Q: The target is an NAD-dependent epimerase/dehydratase domain-containing protein from a Rhodospirillaceae bacterium.

Target sequence: MEFRSLLITGGAGFVGSNLAMMFKIAFPDVPVYAVDNLKRRGSELRVSMLQATGIEFLHADVRCPEDLAVLPEFDLLIDCSA

Starting antibody Fv, heavy chain (HC) and light chain (LC), each numbered sequentially: VH: QVQLVQSGAEVKKPGSSVKVSCKASGGTSDINLISWVRQAPGQGLEWMGWIFIENGFPNYAQKFQGRVIITADESSNTAYMELNSLKSEDTAVYYCAKVDNSLYDDKYPSYYHAFGIWGQGTMVTVSS VL: DIVLTQTPLSLPVSLGDQASISCRSSQSLLDSKGNNALHWYLQKPGQSPKLLIYKASNRYSGVPDRFSGSGSGTDFTLKISRVEAEDLGVYFCSQGYQARPITFGAGTKLELK

Here is the predicted structure of the unmutated complex.
Amino acid sequence: MEFRSLLITGGAGFVGSNLAMMFKIAFPDVPVYAVDNLKRRGSELRVSMLQATGIEFLHADVRCPEDLAVLPEFDLLIDCSA
Amino acid sequence: QVQLVQSGAEVKKPGSSVKVSCKASGGTSDINLISWVRQAPGQGLEWMGWIFIENGFPNYAQKFQGRVIITADESSNTAYMELNSLKSEDTAVYYCAKVDNSLYDDKYPSYYHAFGIWGQGTMVTVSS
Amino acid sequence: DIVLTQTPLSLPVSLGDQASISCRSSQSLLDSKGNNALHWYLQKPGQSPKLLIYKASNRYSGVPDRFSGSGSGTDFTLKISRVEAEDLGVYFCSQGYQARPITFGAGTKLELK
């Protein structure tokens, strides 16, 4: 089964950002979206690393309905939010 | 402007290992994504892999997977490339390189990997 | 991996000549933002490569305006309007995009006739 796009919640966290980058390396042509509310210290640096590999970052809180409504469509979700 | 300074030339026997260092200094960038590129005498350039110094996350060219280990030390802002089981074919100049973020026009992340900043190169000679 | 094919492999010139070097990519390097992920370097004997042109047509800092890059998609050209002695050496094209493996052309040696 091929994935057309991937969304990772908690994507600026340690686990989430590493998974996003690993996926992007394995499947360079698949869009990868990292979603995070940036509450933890150090997340901003990880956003820069995600962007340097072509992962799109979306600043959003997945518990907030308004933020959920603007997320791109995806066919695979990985939840790394705690 | 960022400068990349590499460790000195090395002469190695077949079967041994070499570890080349690349220190980034004078940085104005938020991140250091360091690529390793080698060039055998009289030949072209080969990308070996890259690493983010800040978290030690590497990416390897498939040709070198299993023989090269790229690491980093954030406290000294240094990347390392270790090549194992050396053969005479590994005789080359090894470069580290990175994007020059301070000079790009469009202010977007530099994921096009245009290397504006190069180390001076480290000659590694493998001979019996 | 994306293969870059440079032609010619050797380009003999006289000083003052116009020179033209081609780089052909095995797949399109044009992205959705309209940028081409193709770059040009010059390597002089005993030196590190030096960036000349990035994203197909942008001159890097300090590069003389006699150097120009053009092309899009799969076909790219580096031109030197009037070759000077300091321009002699080997020219490489390169591609890099996001997390894809980075590759280089085999090089074009610009040398005196």

All structures and binding effects here are computed, and only experiments could confirm them.

What does HC Y111N, in CDR-H3, do in the first round?

A: It ranks far lower than the start. The tyrosine lies against target G54, where a flat ring can approach the backbone closely. The shorter asparagine holds no steady contact and the pose shifts, pulling HC W50 off target T53 and LC Q98 off target T53 and G54. The ring may help seat the antibody.

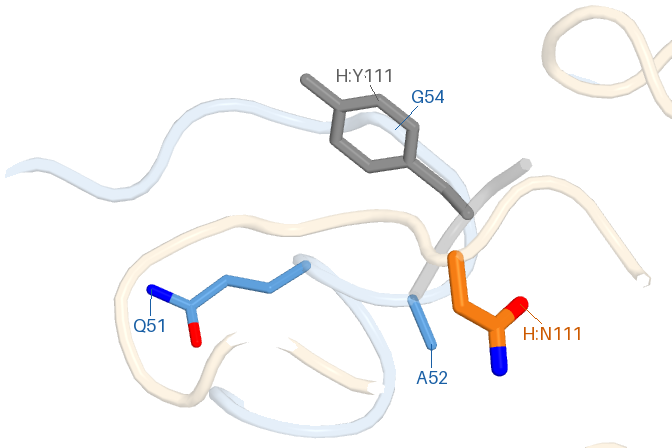
HC Y111N near target Q51, A52 and G54, with the old side chain gray, the new one orange and target residues blue. Dashes in these pictures mark polar contacts in a single prediction; the description keeps to bonds found in a majority of the models.

Q: What about HC F52G with HC N55S, in CDR-H2?

A: Predicted affinity decreases sharply. HC F52 rests on target M21, M49, A52 and T53, and HC N55 on target M49, but the variant cannot be placed reliably. Stripping a ring from this largely nonpolar patch is a plausible cause, though the two changes are not separated.

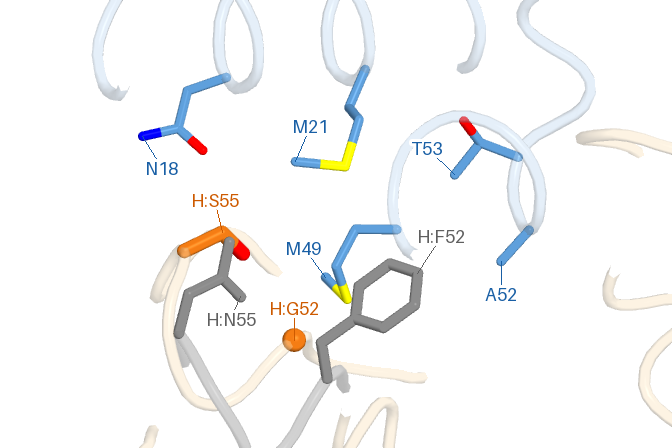
HC F52G and N55S beside target N18, M21, M49, A52 and T53.

Q: And HC E54D with HC F57S, in the same loop?

A: This pair scores far below the start. HC E54 reaches target L45, and HC F57 covers target M21, M22 and I25. Both replacements are shorter and may leave these hydrophobic residues uncovered, but the model is too uncertain to show new contacts.

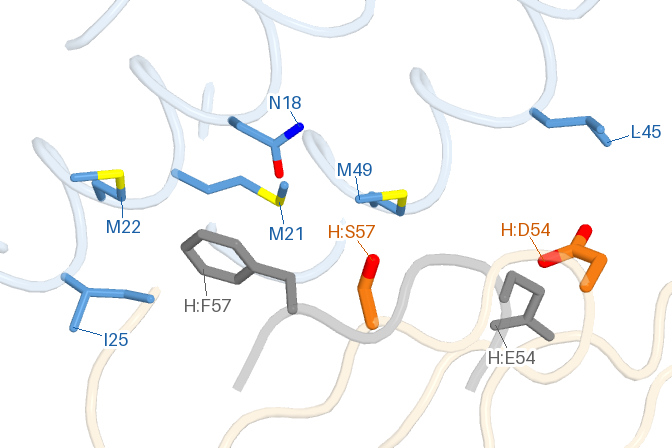
HC F57S and E54D with target N18, M21, M22, I25, L45 and M49.

Q: How do HC F57Y and HC Y111H fare together?

A: They are predicted to be very damaging. HC Y57 only grazes target M22, perhaps because its hydroxyl suits the nonpolar patch poorly. HC H111 touches target A52, T53 and G54, but LC Q98 loses target T53 and G54, and LC A99 loses its backbone hydrogen bond to target T53. Either change could be responsible.

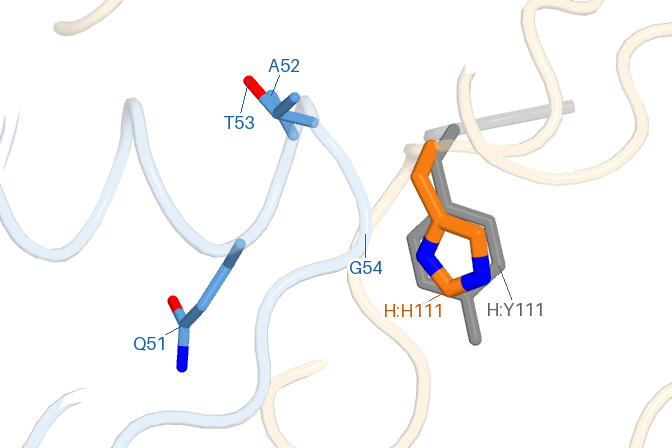
HC Y111H beside target Q51, A52, T53 and G54.

Q: What happens with HC K107Y and HC P109Q, in CDR-H3?

A: The design ranks higher, becoming the best design so far, and both changes carry forward. Neither old residue has a steady contact. HC Y107 now packs against target S48, while HC Q109 still makes none. Between them, HC Y108 gains target Q51 and E56 and hydrogen-bonds to the backbone of target F57, although HC F52 and LC Q98 leave target T53. Adding a ring and removing a proline's constraint may together let the loop settle onto the target.

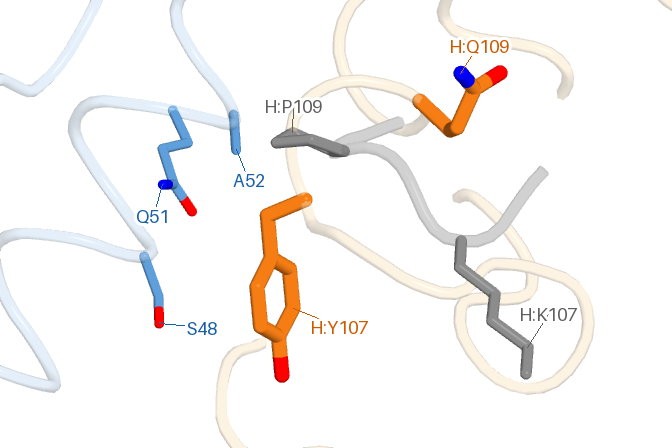
HC K107Y and P109Q near target S48, Q51 and A52, with the old binder laid onto the new pose.

Q: On that design, what do HC F52Y and HC Y108M do?

A: The variant is predicted to bind more weakly. HC Y52 gains hydrogen bonds to target T53 and the backbone of target M49, but loses target M21. HC M108 merely brushes target Q51, giving up target E56 and the bond to target F57, which its side chain cannot make as tyrosine could. The gains apparently fall short of the losses.

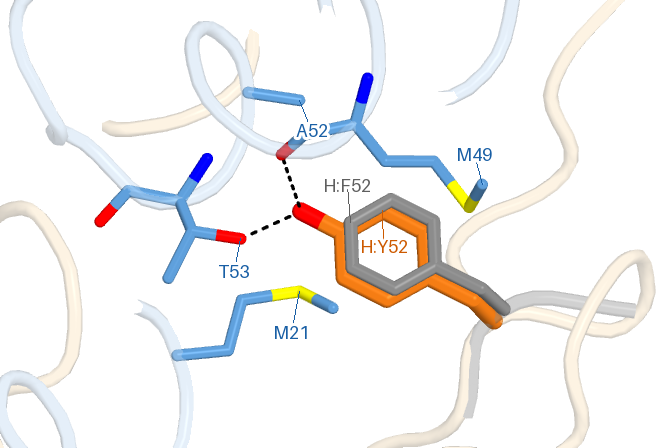
HC F52Y among target M21, M49, A52 and T53.

Q: What about HC N55V with HC Y107S?

A: It scores below the best design so far. HC V55 keeps target M49 and adds R46, and CDR-H2 gains further contacts. However, HC S107 loses target S48, HC Y108 loses target E56, HC S110 loses target A52, and the salt bridge from LC R100 to target D29 breaks. Extra CDR-H2 packing seems not to compensate.

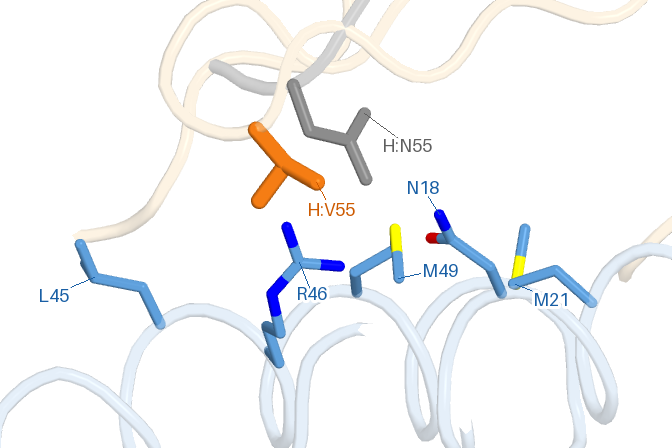
HC N55V near target N18, M21, L45, R46 and M49.

Q: And HC N59D, in CDR-H2?

A: Predicted affinity decreases steeply. The asparagine sits against target I25, and with aspartate no dependable pose emerges. The two are nearly the same size, so the likely cost is a negative charge beside a hydrophobic side chain.

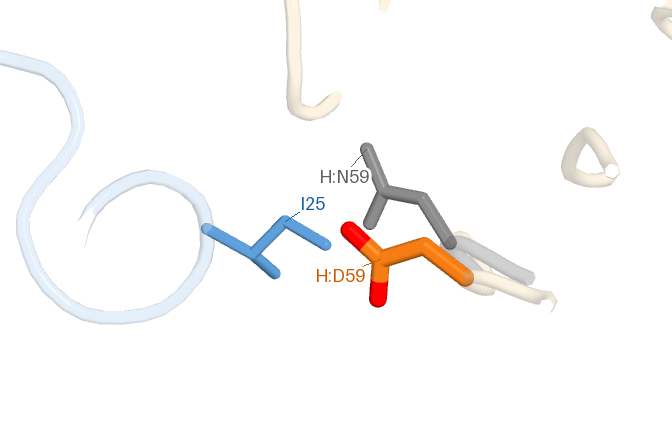
HC N59D beside target I25, with the variant laid onto the earlier design's pose.

Q: How does HC F57I fare?

A: It is predicted to be advantageous, and joins the best design so far. Phenylalanine covers target M21, M22 and I25, whereas isoleucine meets target N18 and M21. HC W50 picks up target I25, and HC E54 adds target M49. A compact, still hydrophobic side chain may let its neighbours fit more closely.

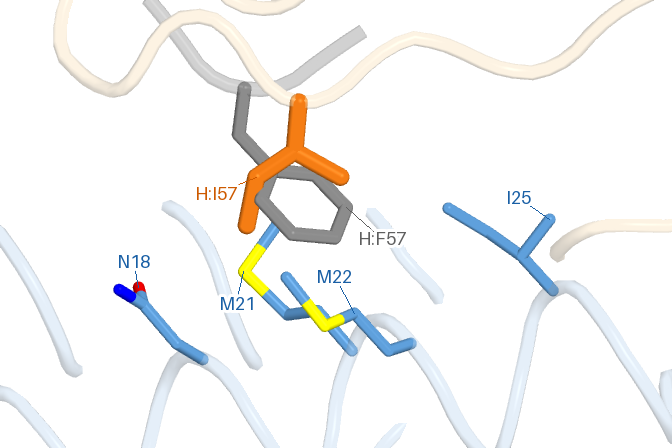
HC F57I with target N18, M21, M22 and I25.

Q: What does HC Y111W do?

A: It ranks far lower. Tryptophan keeps target G54 and adds Q51 and A52, but HC Y108 loses target E56 and its bond to the target F57 backbone. The larger ring may displace that neighbour, so being aromatic appears insufficient here.

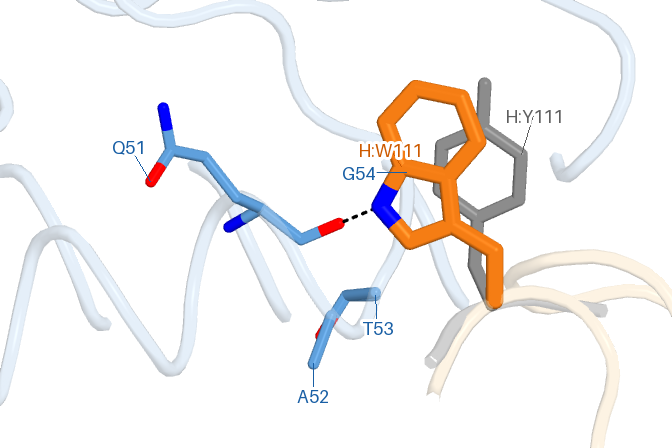
HC Y111W against target Q51, A52, T53 and G54.

Q: And LC R100W, in CDR-L3?

A: The variant is predicted to bind much more weakly. Arginine rests on target P28 and forms a salt bridge with target D29. Tryptophan spreads over target K24, I25, P28 and T53 but cannot pair with the charge. The pose shifts and CDR-H2 exchanges several contacts, suggesting that arginine helps set the orientation.

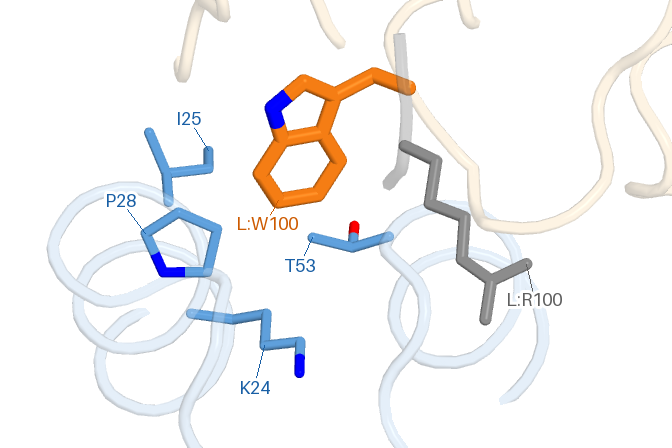
LC R100W near target K24, I25, P28 and T53, with the old binder laid onto the new pose.

Q: What about HC Y107S alone?

A: It scores below the best design so far. Serine loses target S48, HC Y108 loses target E56 and F57, and LC Q98 stops packing against target K24, despite gains at target A52 and T53. This supports a role for the HC Y107 ring in positioning its loop, without settling what HC Q109 contributes.

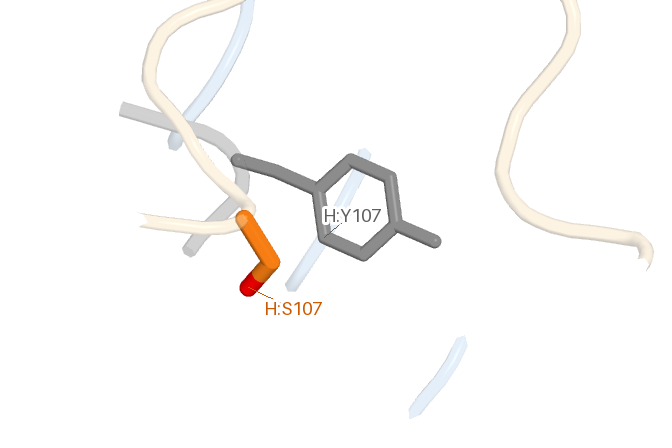
HC Y107S, with the old binder laid onto the new pose and no target residue close enough to draw.

Q: How do LC Q98V and LC A99S, in CDR-L3, fare?

A: They are predicted to be strongly damaging. LC Q98 hydrogen-bonds to target K24 and touches G54, while LC A99 packs against target K24 and I25. Valine cannot make that bond and sits on target T53 and G54, and serine only skims the surface. HC Y108 also loses target E56 and F57. The pair's weaker hold on target K24 may matter.

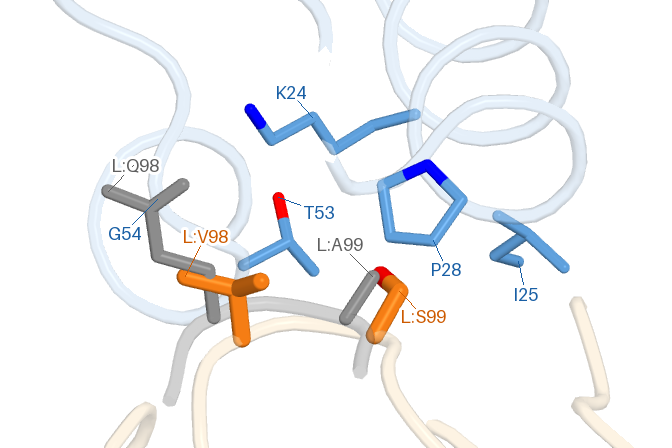
LC Q98V and A99S near target K24, I25, P28, T53 and G54.

Q: What happens with HC I57T and HC Y111K?

A: Predicted affinity decreases greatly. The more polar HC T57 loses target M21 and hardly reaches N18. HC K111 trades target G54 for A52, while HC E54 loses target M49 and HC Y108 loses target E56. Both changes reduce nonpolar surface, so neither can be singled out.

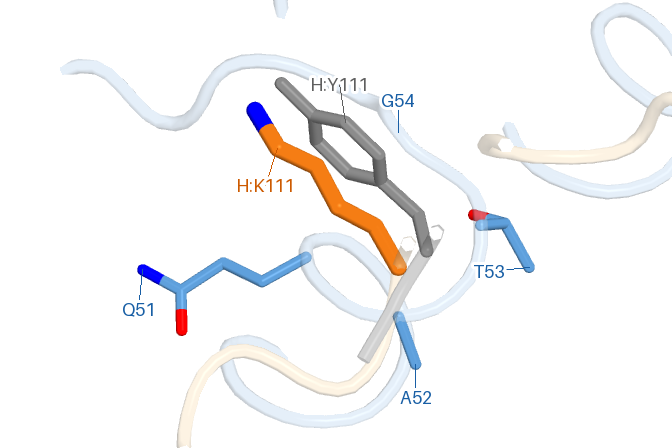
HC Y111K beside target Q51, A52, T53 and G54.

Q: And HC N55P with HC I57R?

A: The pair ranks far lower. The original residues touch target M49, N18 and M21, but the variant has no trustworthy placement. Proline might distort the loop, and arginine might bring a charge into the methionine patch.

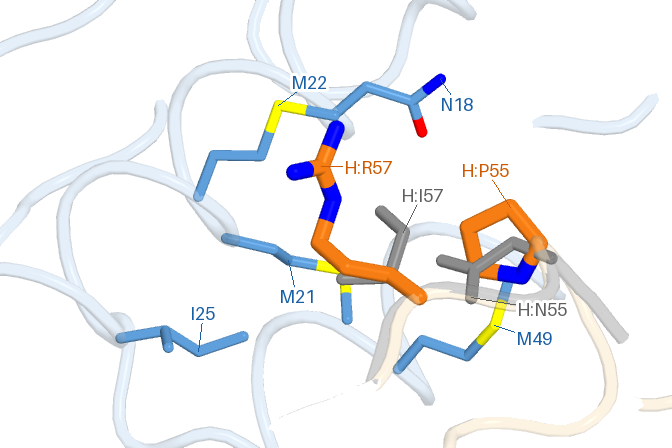
HC I57R and N55P near target N18, M21, M22, I25 and M49, with the variant laid onto the earlier design's pose.

Q: What does HC S110L, in CDR-H3, do?

A: It scores far below the best design so far. Both side chains touch target A52, so that contact does not explain the drop. HC E54 loses target L45 and M49, and HC Y108 loses target E56, hinting that leucine's bulk disturbs the wider fit.

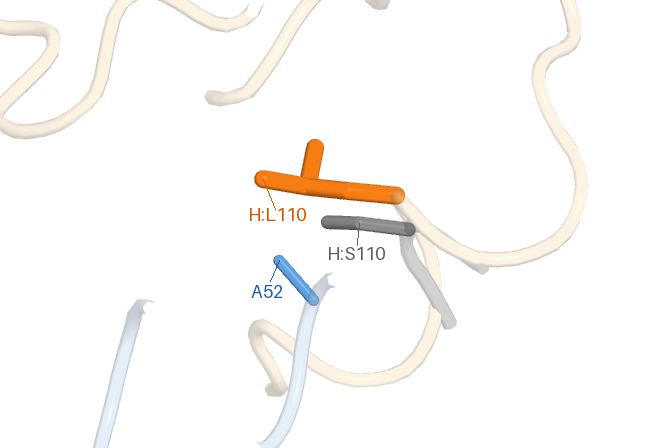
HC S110L beside target A52.

Q: What about LC Q98S?

A: It is predicted to bind more weakly. Serine hydrogen-bonds to the backbone of target T53 but gives up target K24 and G54, and HC Y108 again loses target E56 and F57. Glutamine's length probably matters for reaching the lysine.

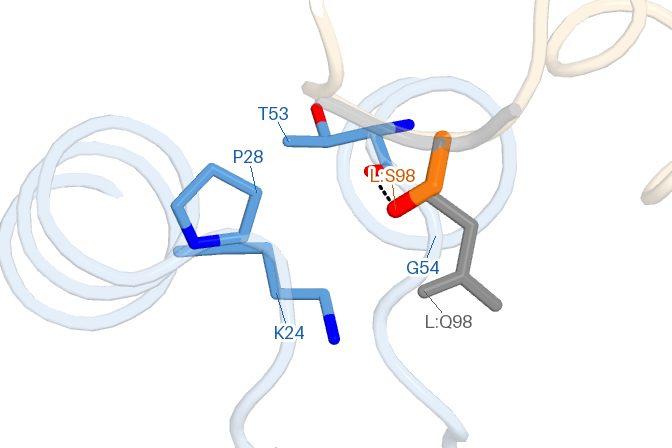
LC Q98S near target K24, P28, T53 and G54.

Q: Which design is best overall?

A: The one carrying HC F57I, K107Y and P109Q. It ranks higher than the start and has a confidently predicted interface.

Its sequence: VH: QVQLVQSGAEVKKPGSSVKVSCKASGGTSDINLISWVRQAPGQGLEWMGWIFIENGIPNYAQKFQGRVIITADESSNTAYMELNSLKSEDTAVYYCAKVDNSLYDDYYQSYYHAFGIWGQGTMVTVSS VL: DIVLTQTPLSLPVSLGDQASISCRSSQSLLDSKGNNALHWYLQKPGQSPKLLIYKASNRYSGVPDRFSGSGSGTDFTLKISRVEAEDLGVYFCSQGYQARPITFGAGTKLELK

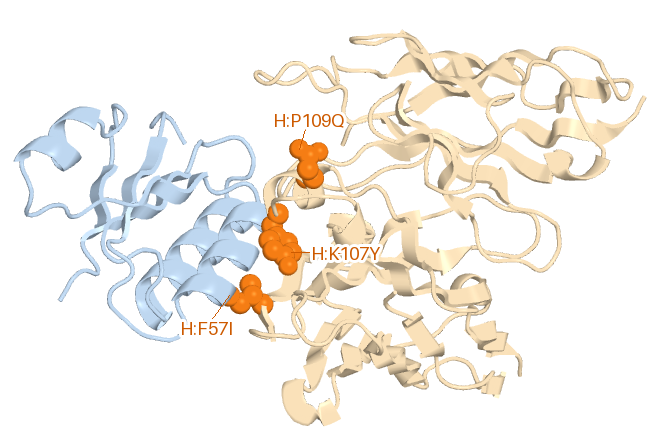
The final complex, with the target pale blue, the binder pale orange and the side chains that differ from the start as orange spheres.

Q: What does this target want from a binder?

A: The predictions favor hydrophobic cover for target M21, I25 and M49, supplied by HC W50, F52 and a compact I57, with an uncharged HC N59 alongside. In CDR-H3, they favor tyrosines at HC 107, 108 and 111, facing target S48, the Q51/E56/F57 region and G54 respectively, and a small residue at HC 110. The light chain is best served by the long, polar LC Q98 at target K24 and the positive LC R100 at target D29.

They argue against a negative charge beside target I25, extra bulk at HC 110 or 111, and shortening HC Y107, HC Y111 or LC Q98. Polar residues at HC 57 also fare poorly, though only paired changes test them. Added contacts are no guarantee, since several lower-ranking designs gain some while loosening the hold of HC Y108.